Minibinder mutants against a fatty-acid binding protein

The target is a cytosolic fatty-acid binding proteins domain-containing protein from Amniota.

Target sequence: SIMIKPFLGTWKLVSSENFDEYMKELGVSVAVQNLAGSAKPRIIISADGDKVSIKTESTFKNSEISFKIGEEFDETTIDNRKVKSIVTLDGGSMIHVQKWLGKETTIKRKIVDGKMAVEYIMNNVVSTGVYEKV

Starting binder: MTLVEHLEALLKGKNDREMAAAVLGVAKLLDAHGPDPGSRKYMDNAFNHFLDIVLAAGAGDKKAMKKLKKKMDAVARKMIAYVRRKNQ

The two are predicted to dock like this:
Amino acid sequence: SIMIKPFLGTWKLVSSENFDEYMKELGVSVAVQNLAGSAKPRIIISADGDKVSIKTESTFKNSEISFKIGEEFDETTIDNRKVKSIVTLDGGSMIHVQKWLGKETTIKRKIVDGKMAVEYIMNNVVSTGVYEKV
Amino acid sequence: MTLVEHLEALLKGKNDREMAAAVLGVAKLLDAHGPDPGSRKYMDNAFNHFLDIVLAAGAGDKKAMKKLKKKMDAVARKMIAYVRRKNQ
């Protein structure tokens, strides 16, 4: 069955907590961290067969990834890290793991009360973003 | 400040903070005026070079920073020319 269906659509960020600490943990410079508050991202999730696409549109940069659930792929992140990524579905959550230079970060997406709750996890730091469908 | 003035400030930027402020000014003006594919393309290119400069700085690679600054400045100059033509 296709458990990706609830994630499909266009989503805009409506709240964010602790993202500055997440970026700090990733090693993102203070200059880039200062820009993040003006990013105002939209996330567009779509599917074509077994291929899932996630587009991020922001004030500074647009990016897009395309992948098959469970298959590793190369990704250049919006902050220009070159990572190995895999996206899986587990218990109704979409789990995206990025690995680079011996480091790992996880982005968990789930639907809660019609909104998309996104957790950004690096080491012991957790940031939460909430997105509403537009 | 105009879009060209922000881009000129980017060319004059001496450090990450000054360059980030200029990048923010450009991005806000592009966002306010709606998407123009040419300006978006130049902004994406300039921002990618800025991010790479930041990564090179974290690695202590001064040679890479200098090379990337030249690339970013080249994109900024092309963008200035493009914006001036578009505003004819």

Every structure and outcome here is computed, so the verdicts reflect predicted interfaces and not measured affinities.

Q: The starting binder has no reliably modelled position on the target, so its contacts are unknown. What does R40M, in its third helix, do?

A: It is predicted to be damaging and is dropped. The placement stays uncertain, leaving no contacts to explain why.

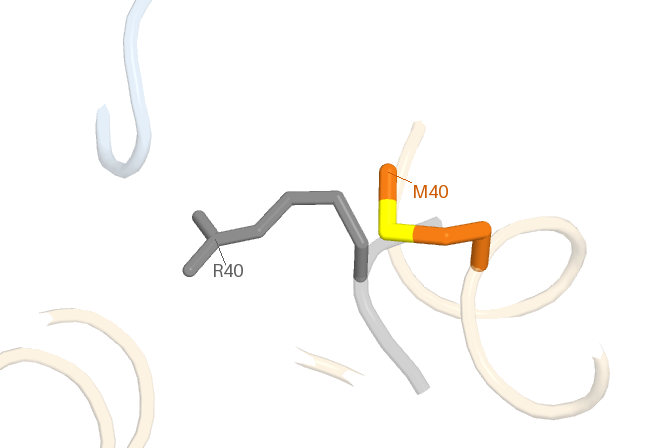
R40M, with the old binder overlaid on the new pose, the old side chain gray and the new orange; target residues, blue in close-ups, are too distant to appear. Here and below, any dashes link polar atoms that lie close in one sampled model; some don't hold up in repeat predictions, and the text doesn't count them.

Q: Binder Phe47, also in helix 3, likewise has no assignable contacts. How does F47M fare?

A: It outperforms the start in silico and becomes the best design so far. The binder now docks in a defined way, with Met47 against target Leu35 and Phe60. A flexible hydrophobic chain may fit there more easily than a rigid ring.

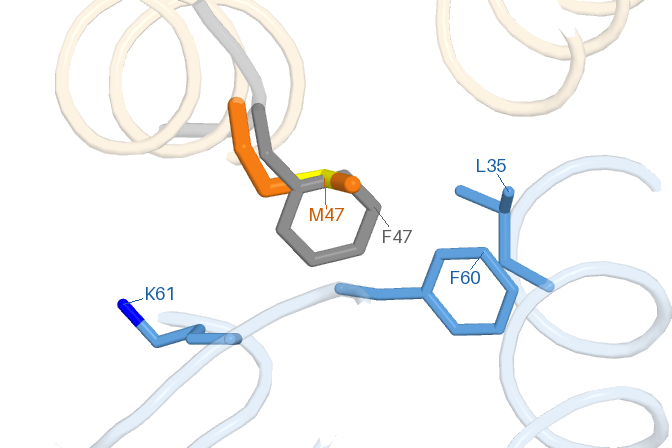
F47M with target Leu35, Phe60 and Lys61.

Q: Binder Leu30, in helix 2, makes no consistent target contact, while Val54, in helix 3, touches target Val32. What follows from L30F+V54S?

A: Predicted affinity is higher, and both mutations are kept. Phe30 still has no steady partner, Ser54 hydrogen-bonds to target Ser29, and binder Asp16 now meets target Ala31. These contacts may help, but neither mutation can be credited alone.

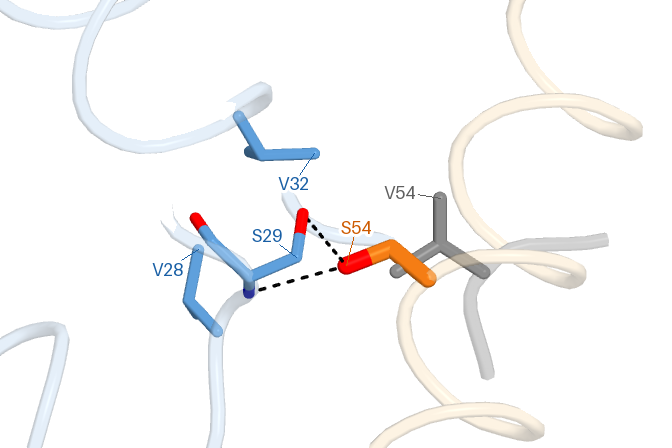
V54S with target Val28, Ser29 and Val32.

Q: Binder Ser54 hydrogen-bonds to target Ser29. What happens with S54N?

A: It is predicted to be tolerated, without gain, so Ser54 stays. Asparagine keeps the bond and touches target Val32, suggesting that another modest polar side chain serves equally well.

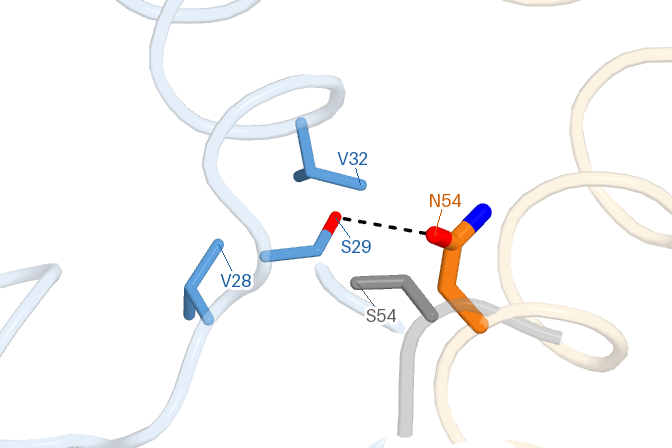
S54N with target Val28, Ser29 and Val32.

Q: Binder Asp16, in helix 2, rests against target Ala31. What is the effect of D16E?

A: The calculation favors it, and it is carried forward. Glu16 keeps that contact and adds a hydrogen bond to target Ser29. The charge is unchanged, so the reach of the extra methylene probably matters.

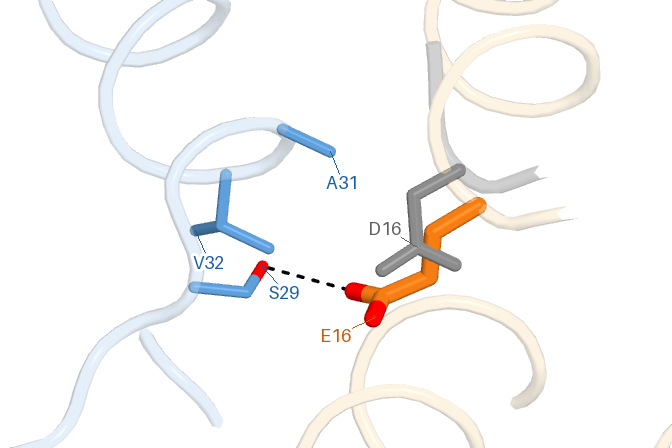
D16E with target Ser29, Ala31 and Val32.

Q: Binder Val23, in helix 2, contacts target Leu35. How does V23L compare?

A: It is predicted to be advantageous and joins the best design so far. Leu23 has the same partner, but its longer hydrophobic side chain may fill the gap more snugly.

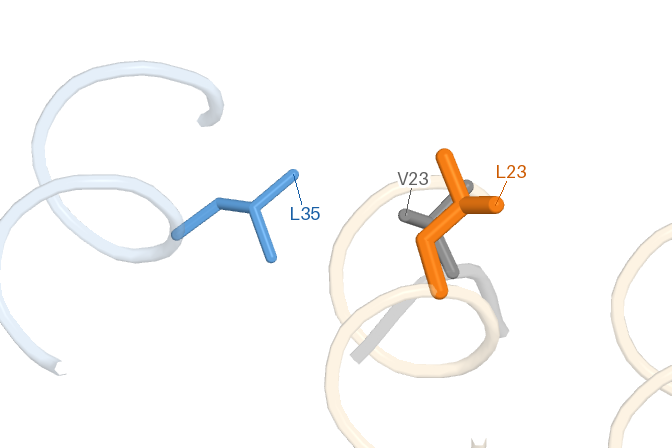
V23L with target Leu35.

Q: S54A removes the binder hydroxyl that bonds to target Ser29. What results?

A: Predicted affinity is about the same, and Ser54 remains. Alanine only grazes target Ser29 and Val32, and binder Glu16 loses contact with target Ala31. The serine's hydrogen bond therefore seems dispensable.

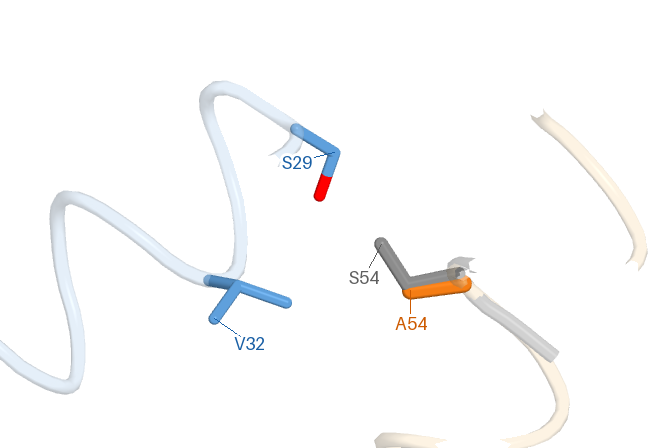
S54A with target Ser29 and Val32.

Q: Binder Leu51, in helix 3, sits among target Val32, Phe60, Lys61, Asp79 and Asn80. What does L51N do?

A: It is strongly disfavored by the calculation and is discarded. The binder can no longer be placed reliably. Leucine probably provides a hydrophobic anchor that a shorter, polar amide cannot replace.

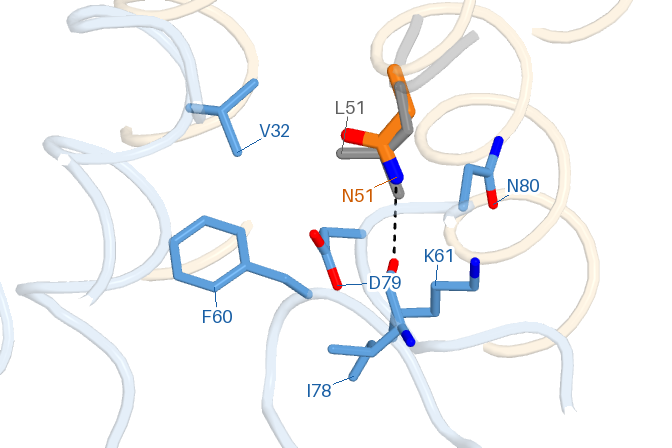
L51N with target Val32, Phe60, Lys61, Ile78, Asp79 and Asn80.

Q: S54F puts an aromatic ring where the binder's serine bonds to target Ser29. How does this mutant fare?

A: It underperforms badly in silico and is set aside. Phe54 touches target Val32 and lacks the hydrogen bond. Since alanine also lacks that bond and is tolerated, bulk is the likelier problem.

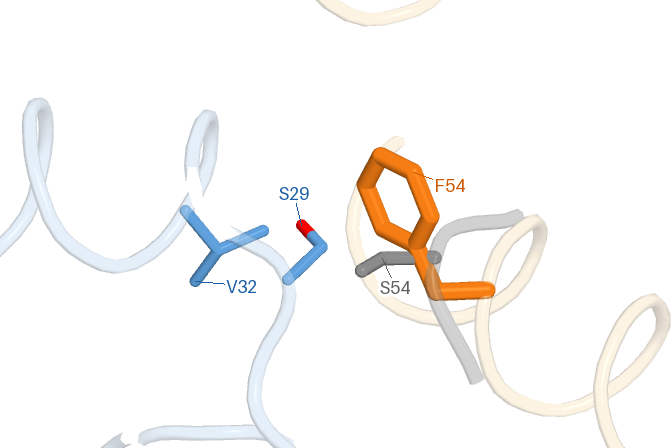
S54F with target Ser29 and Val32.

Q: Binder Asn48, in helix 3, hydrogen-bonds to target Lys61 and has a backbone hydrogen bond with target Asn80. What about N48H?

A: The calculation shows no clear preference, so Asn48 stays. Histidine keeps the backbone bond and trades the Lys61 bond for another to Asn80, apparently an even exchange.

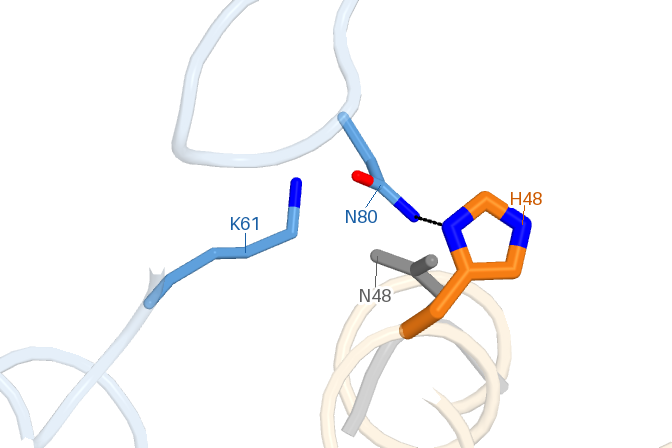
N48H with target Lys61 and Asn80.

Q: N48D places a negative charge at that same binder position, beside target Lys61 and Asn80. What happens?

A: Predicted affinity is essentially unchanged, and the mutation is not kept. Asp48 forms a salt bridge with Lys61, retains the backbone bond and adds a hydrogen bond to Asn80. The cost of stripping water from the charges may offset these gains.

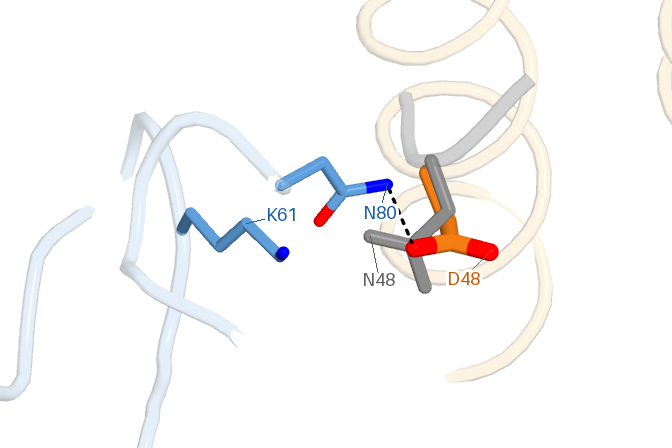
N48D with target Lys61 and Asn80.

Q: Binder Glu16 bonds to target Ser29 and touches target Ala31. How does E16H compare?

A: Predicted affinity is lower, so Glu16 stays. Histidine keeps both contacts, but binder Ser54 loses its bond to Ser29. The ring may disturb the arrangement around this shared partner.

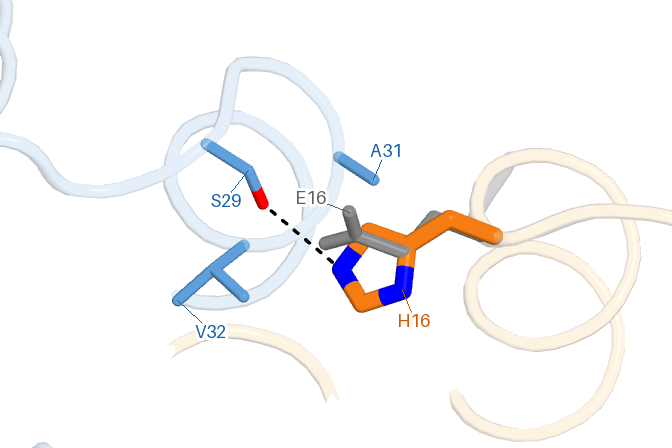
E16H with target Ser29, Ala31 and Val32.

Q: Binder Leu23 lies against target Leu35. What is the effect of L23S?

A: It is predicted to be very damaging and is dropped. Ser23 still touches Leu35, but a small polar group probably covers it poorly. The order of leucine over valine over serine fits a need for hydrophobic surface.

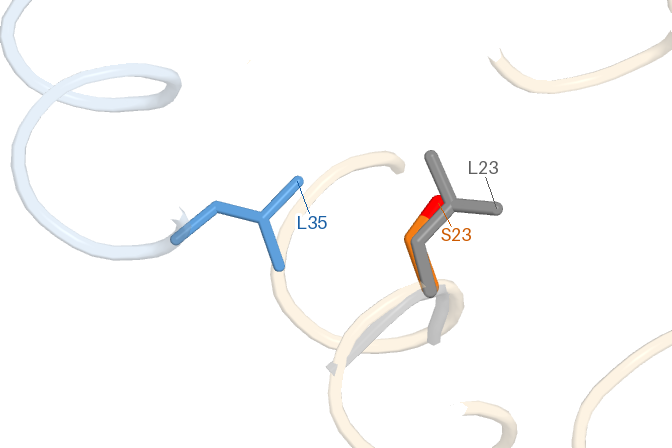
L23S with target Leu35.

Q: Binder Arg17, in helix 2, only brushes target Ala31. What does R17P do?

A: The calculation strongly disfavors it, and Arg17 is retained. Pro17 has no consistent target contact, and the binder shifts. Its Glu16, Ala20 and Leu23 lose their respective interactions with target Ser29, Ala31 and Leu35, while its His6 meets target Leu35 and bonds to target Ser38. Proline restricts the backbone and lacks an amide hydrogen, so it may distort this end of the helix.

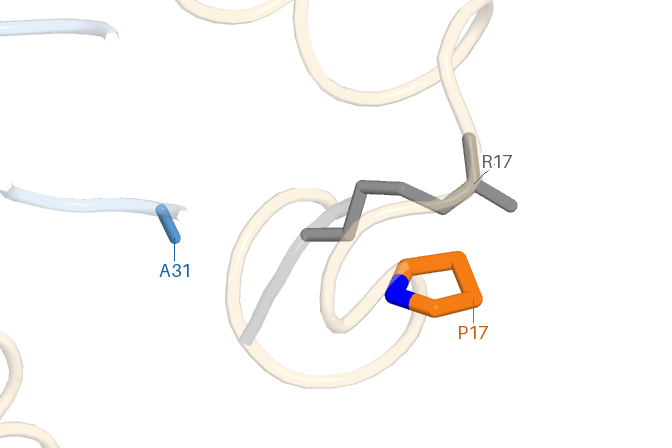
R17P with target Ala31.

Q: Binder Glu16 engages target Ser29 and Ala31, and binder Phe50, in helix 3, touches target Val32 and Leu35. What follows from E16H+F50Y?

A: Predicted affinity is much lower, and neither mutation is kept. His16 merely grazes Ala31, and Tyr50 retains only Leu35. Binder Leu23 loses Leu35, while binder Arg40 gains target Thr59. E16H alone costs less, which suggests that the tyrosine hydroxyl suits this hydrophobic patch poorly, at least alongside His16.

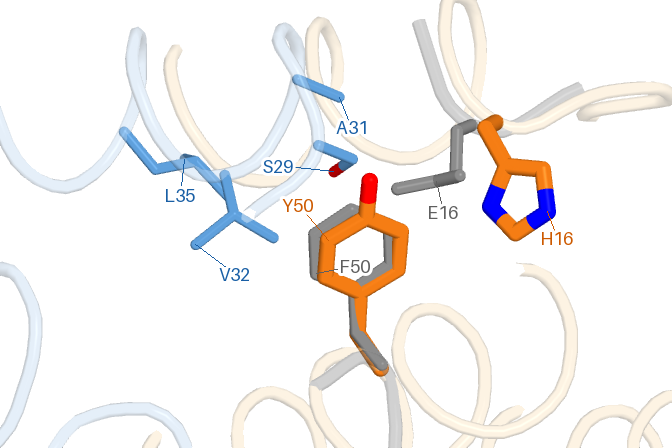
E16H+F50Y with target Ser29, Ala31, Val32 and Leu35.

Q: E16T puts a short, branched residue where the binder's glutamate meets target Ser29 and Ala31. What results?

A: This mutant underperforms by a wide margin in silico and is discarded. Thr16 hardly reaches Ala31, and neither it nor binder Ser54 bonds to Ser29. Threonine probably lacks the reach, and perhaps the charge, that suits this site.

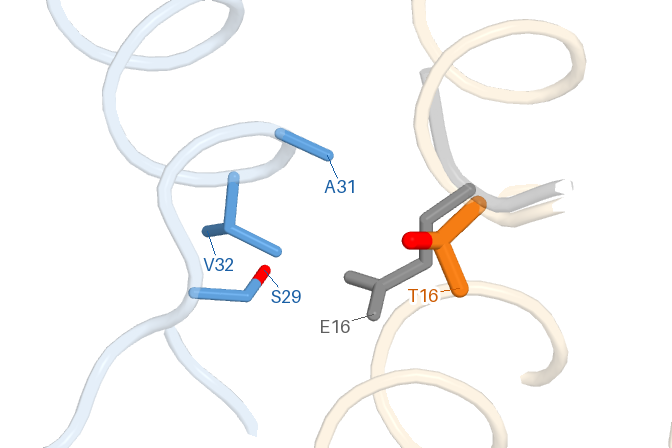
E16T with target Ser29, Ala31 and Val32.

Q: Binder Ala27, in helix 2, touches target Thr59. How does A27M fare?

A: It is predicted to be highly advantageous and gives the best design so far. Met27 spans target Leu35, Thr59 and Phe60. Binder Ala20 gains Leu35, binder Asp31 hydrogen-bonds to Thr59 and binder Arg40 leans on it, although binder Phe50 loses target Val32. Methionine likely fills space that alanine leaves empty between the target's helix and strand.

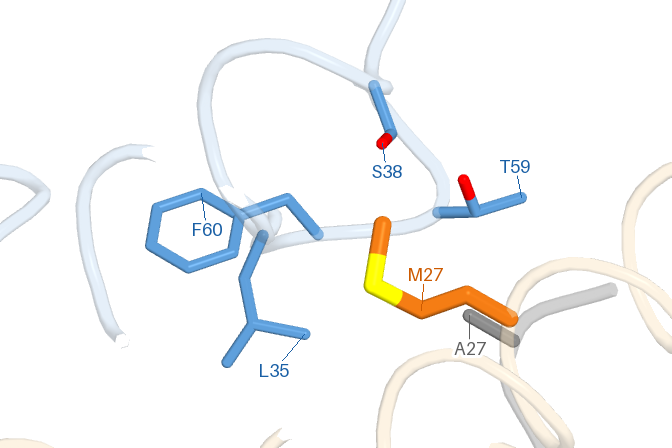
A27M with target Leu35, Ser38, Thr59 and Phe60.

Q: Binder Leu51 now contacts target Val32, Phe60, Asp79 and Asn80. What happens with L51W?

A: Predicted affinity is far lower, so Leu51 stays. Trp51 reaches target Val28 and keeps Val32 and Asp79, but leaves Phe60 and Asn80. Binder Phe50 regains Val32, yet binder Met27 loses target Thr59, and Asn80 loses its backbone bond with binder Asn48 and its contact with binder Leu55. The indole seems too large and may pry neighboring contacts apart.

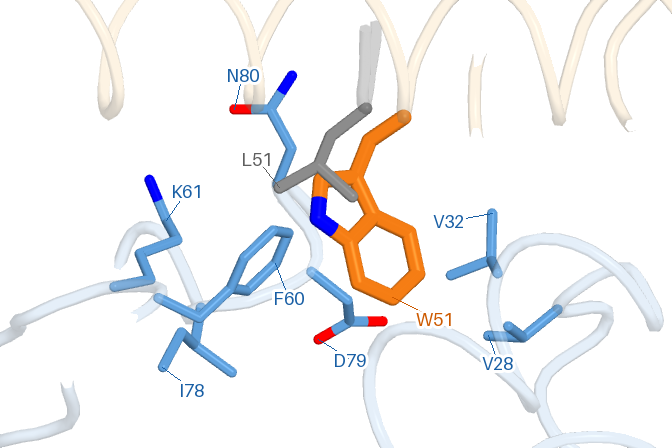
L51W with target Val28, Val32, Phe60, Lys61, Ile78, Asp79 and Asn80.

Q: Binder Ala32, in helix 2, has no regular partner on the target. What does A32E do?

A: It is predicted to be tolerated, with no advantage, and is not adopted. Glu32 finds no steady partner either, which probably explains why the added charge matters little.

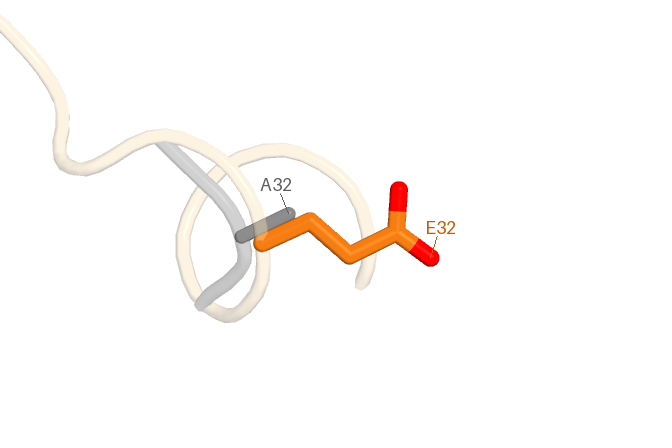
A32E, with no target residue near enough to draw.

The best design overall carries D16E+V23L+A27M+L30F+F47M+V54S. It far outperforms the start in silico and has a confidently modelled interface.

Final binder: MTLVEHLEALLKGKNEREMAAALLGVMKLFDAHGPDPGSRKYMDNAMNHFLDISLAAGAGDKKAMKKLKKKMDAVARKMIAYVRRKNQ

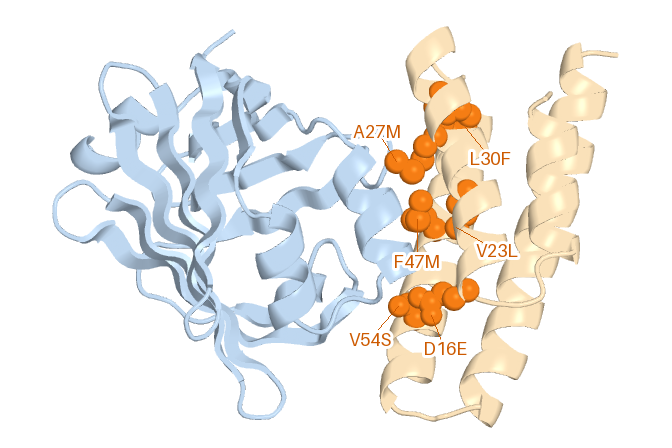
The final complex, with the target pale blue, the binder pale orange and side chains that differ from the start as orange spheres.

Against this target, the predictions favor a hydrophobic face on binder helices 2 and 3 that covers target Val32, Leu35 and Phe60. Flexible methionines suit binder positions 27 and 47, each bridging Leu35 and Phe60. Leucine suits positions 23 and 51, and binder Ala20, Leu24 and Phe50 complete the cover over Leu35.

Around that face, the predictions favor glutamate at binder position 16, reaching target Ser29, and a compact serine, alanine or asparagine at 54. Position 48 accepts asparagine, histidine or aspartate beside target Asn80. Binder Asp31, Arg40 and Asp52 add modelled hydrogen bonds to target Thr59, the Ser58 backbone and Asn80, respectively, though the value of these bonds is not isolated.

The binder changes that the calculation disfavors are small polar residues at 23 or 51, bulky rings at 51 or 54, shorter side chains or histidine at 16, proline at 17 and probably tyrosine at 50. Methionine at 40 is also disfavored, at least in the starting design.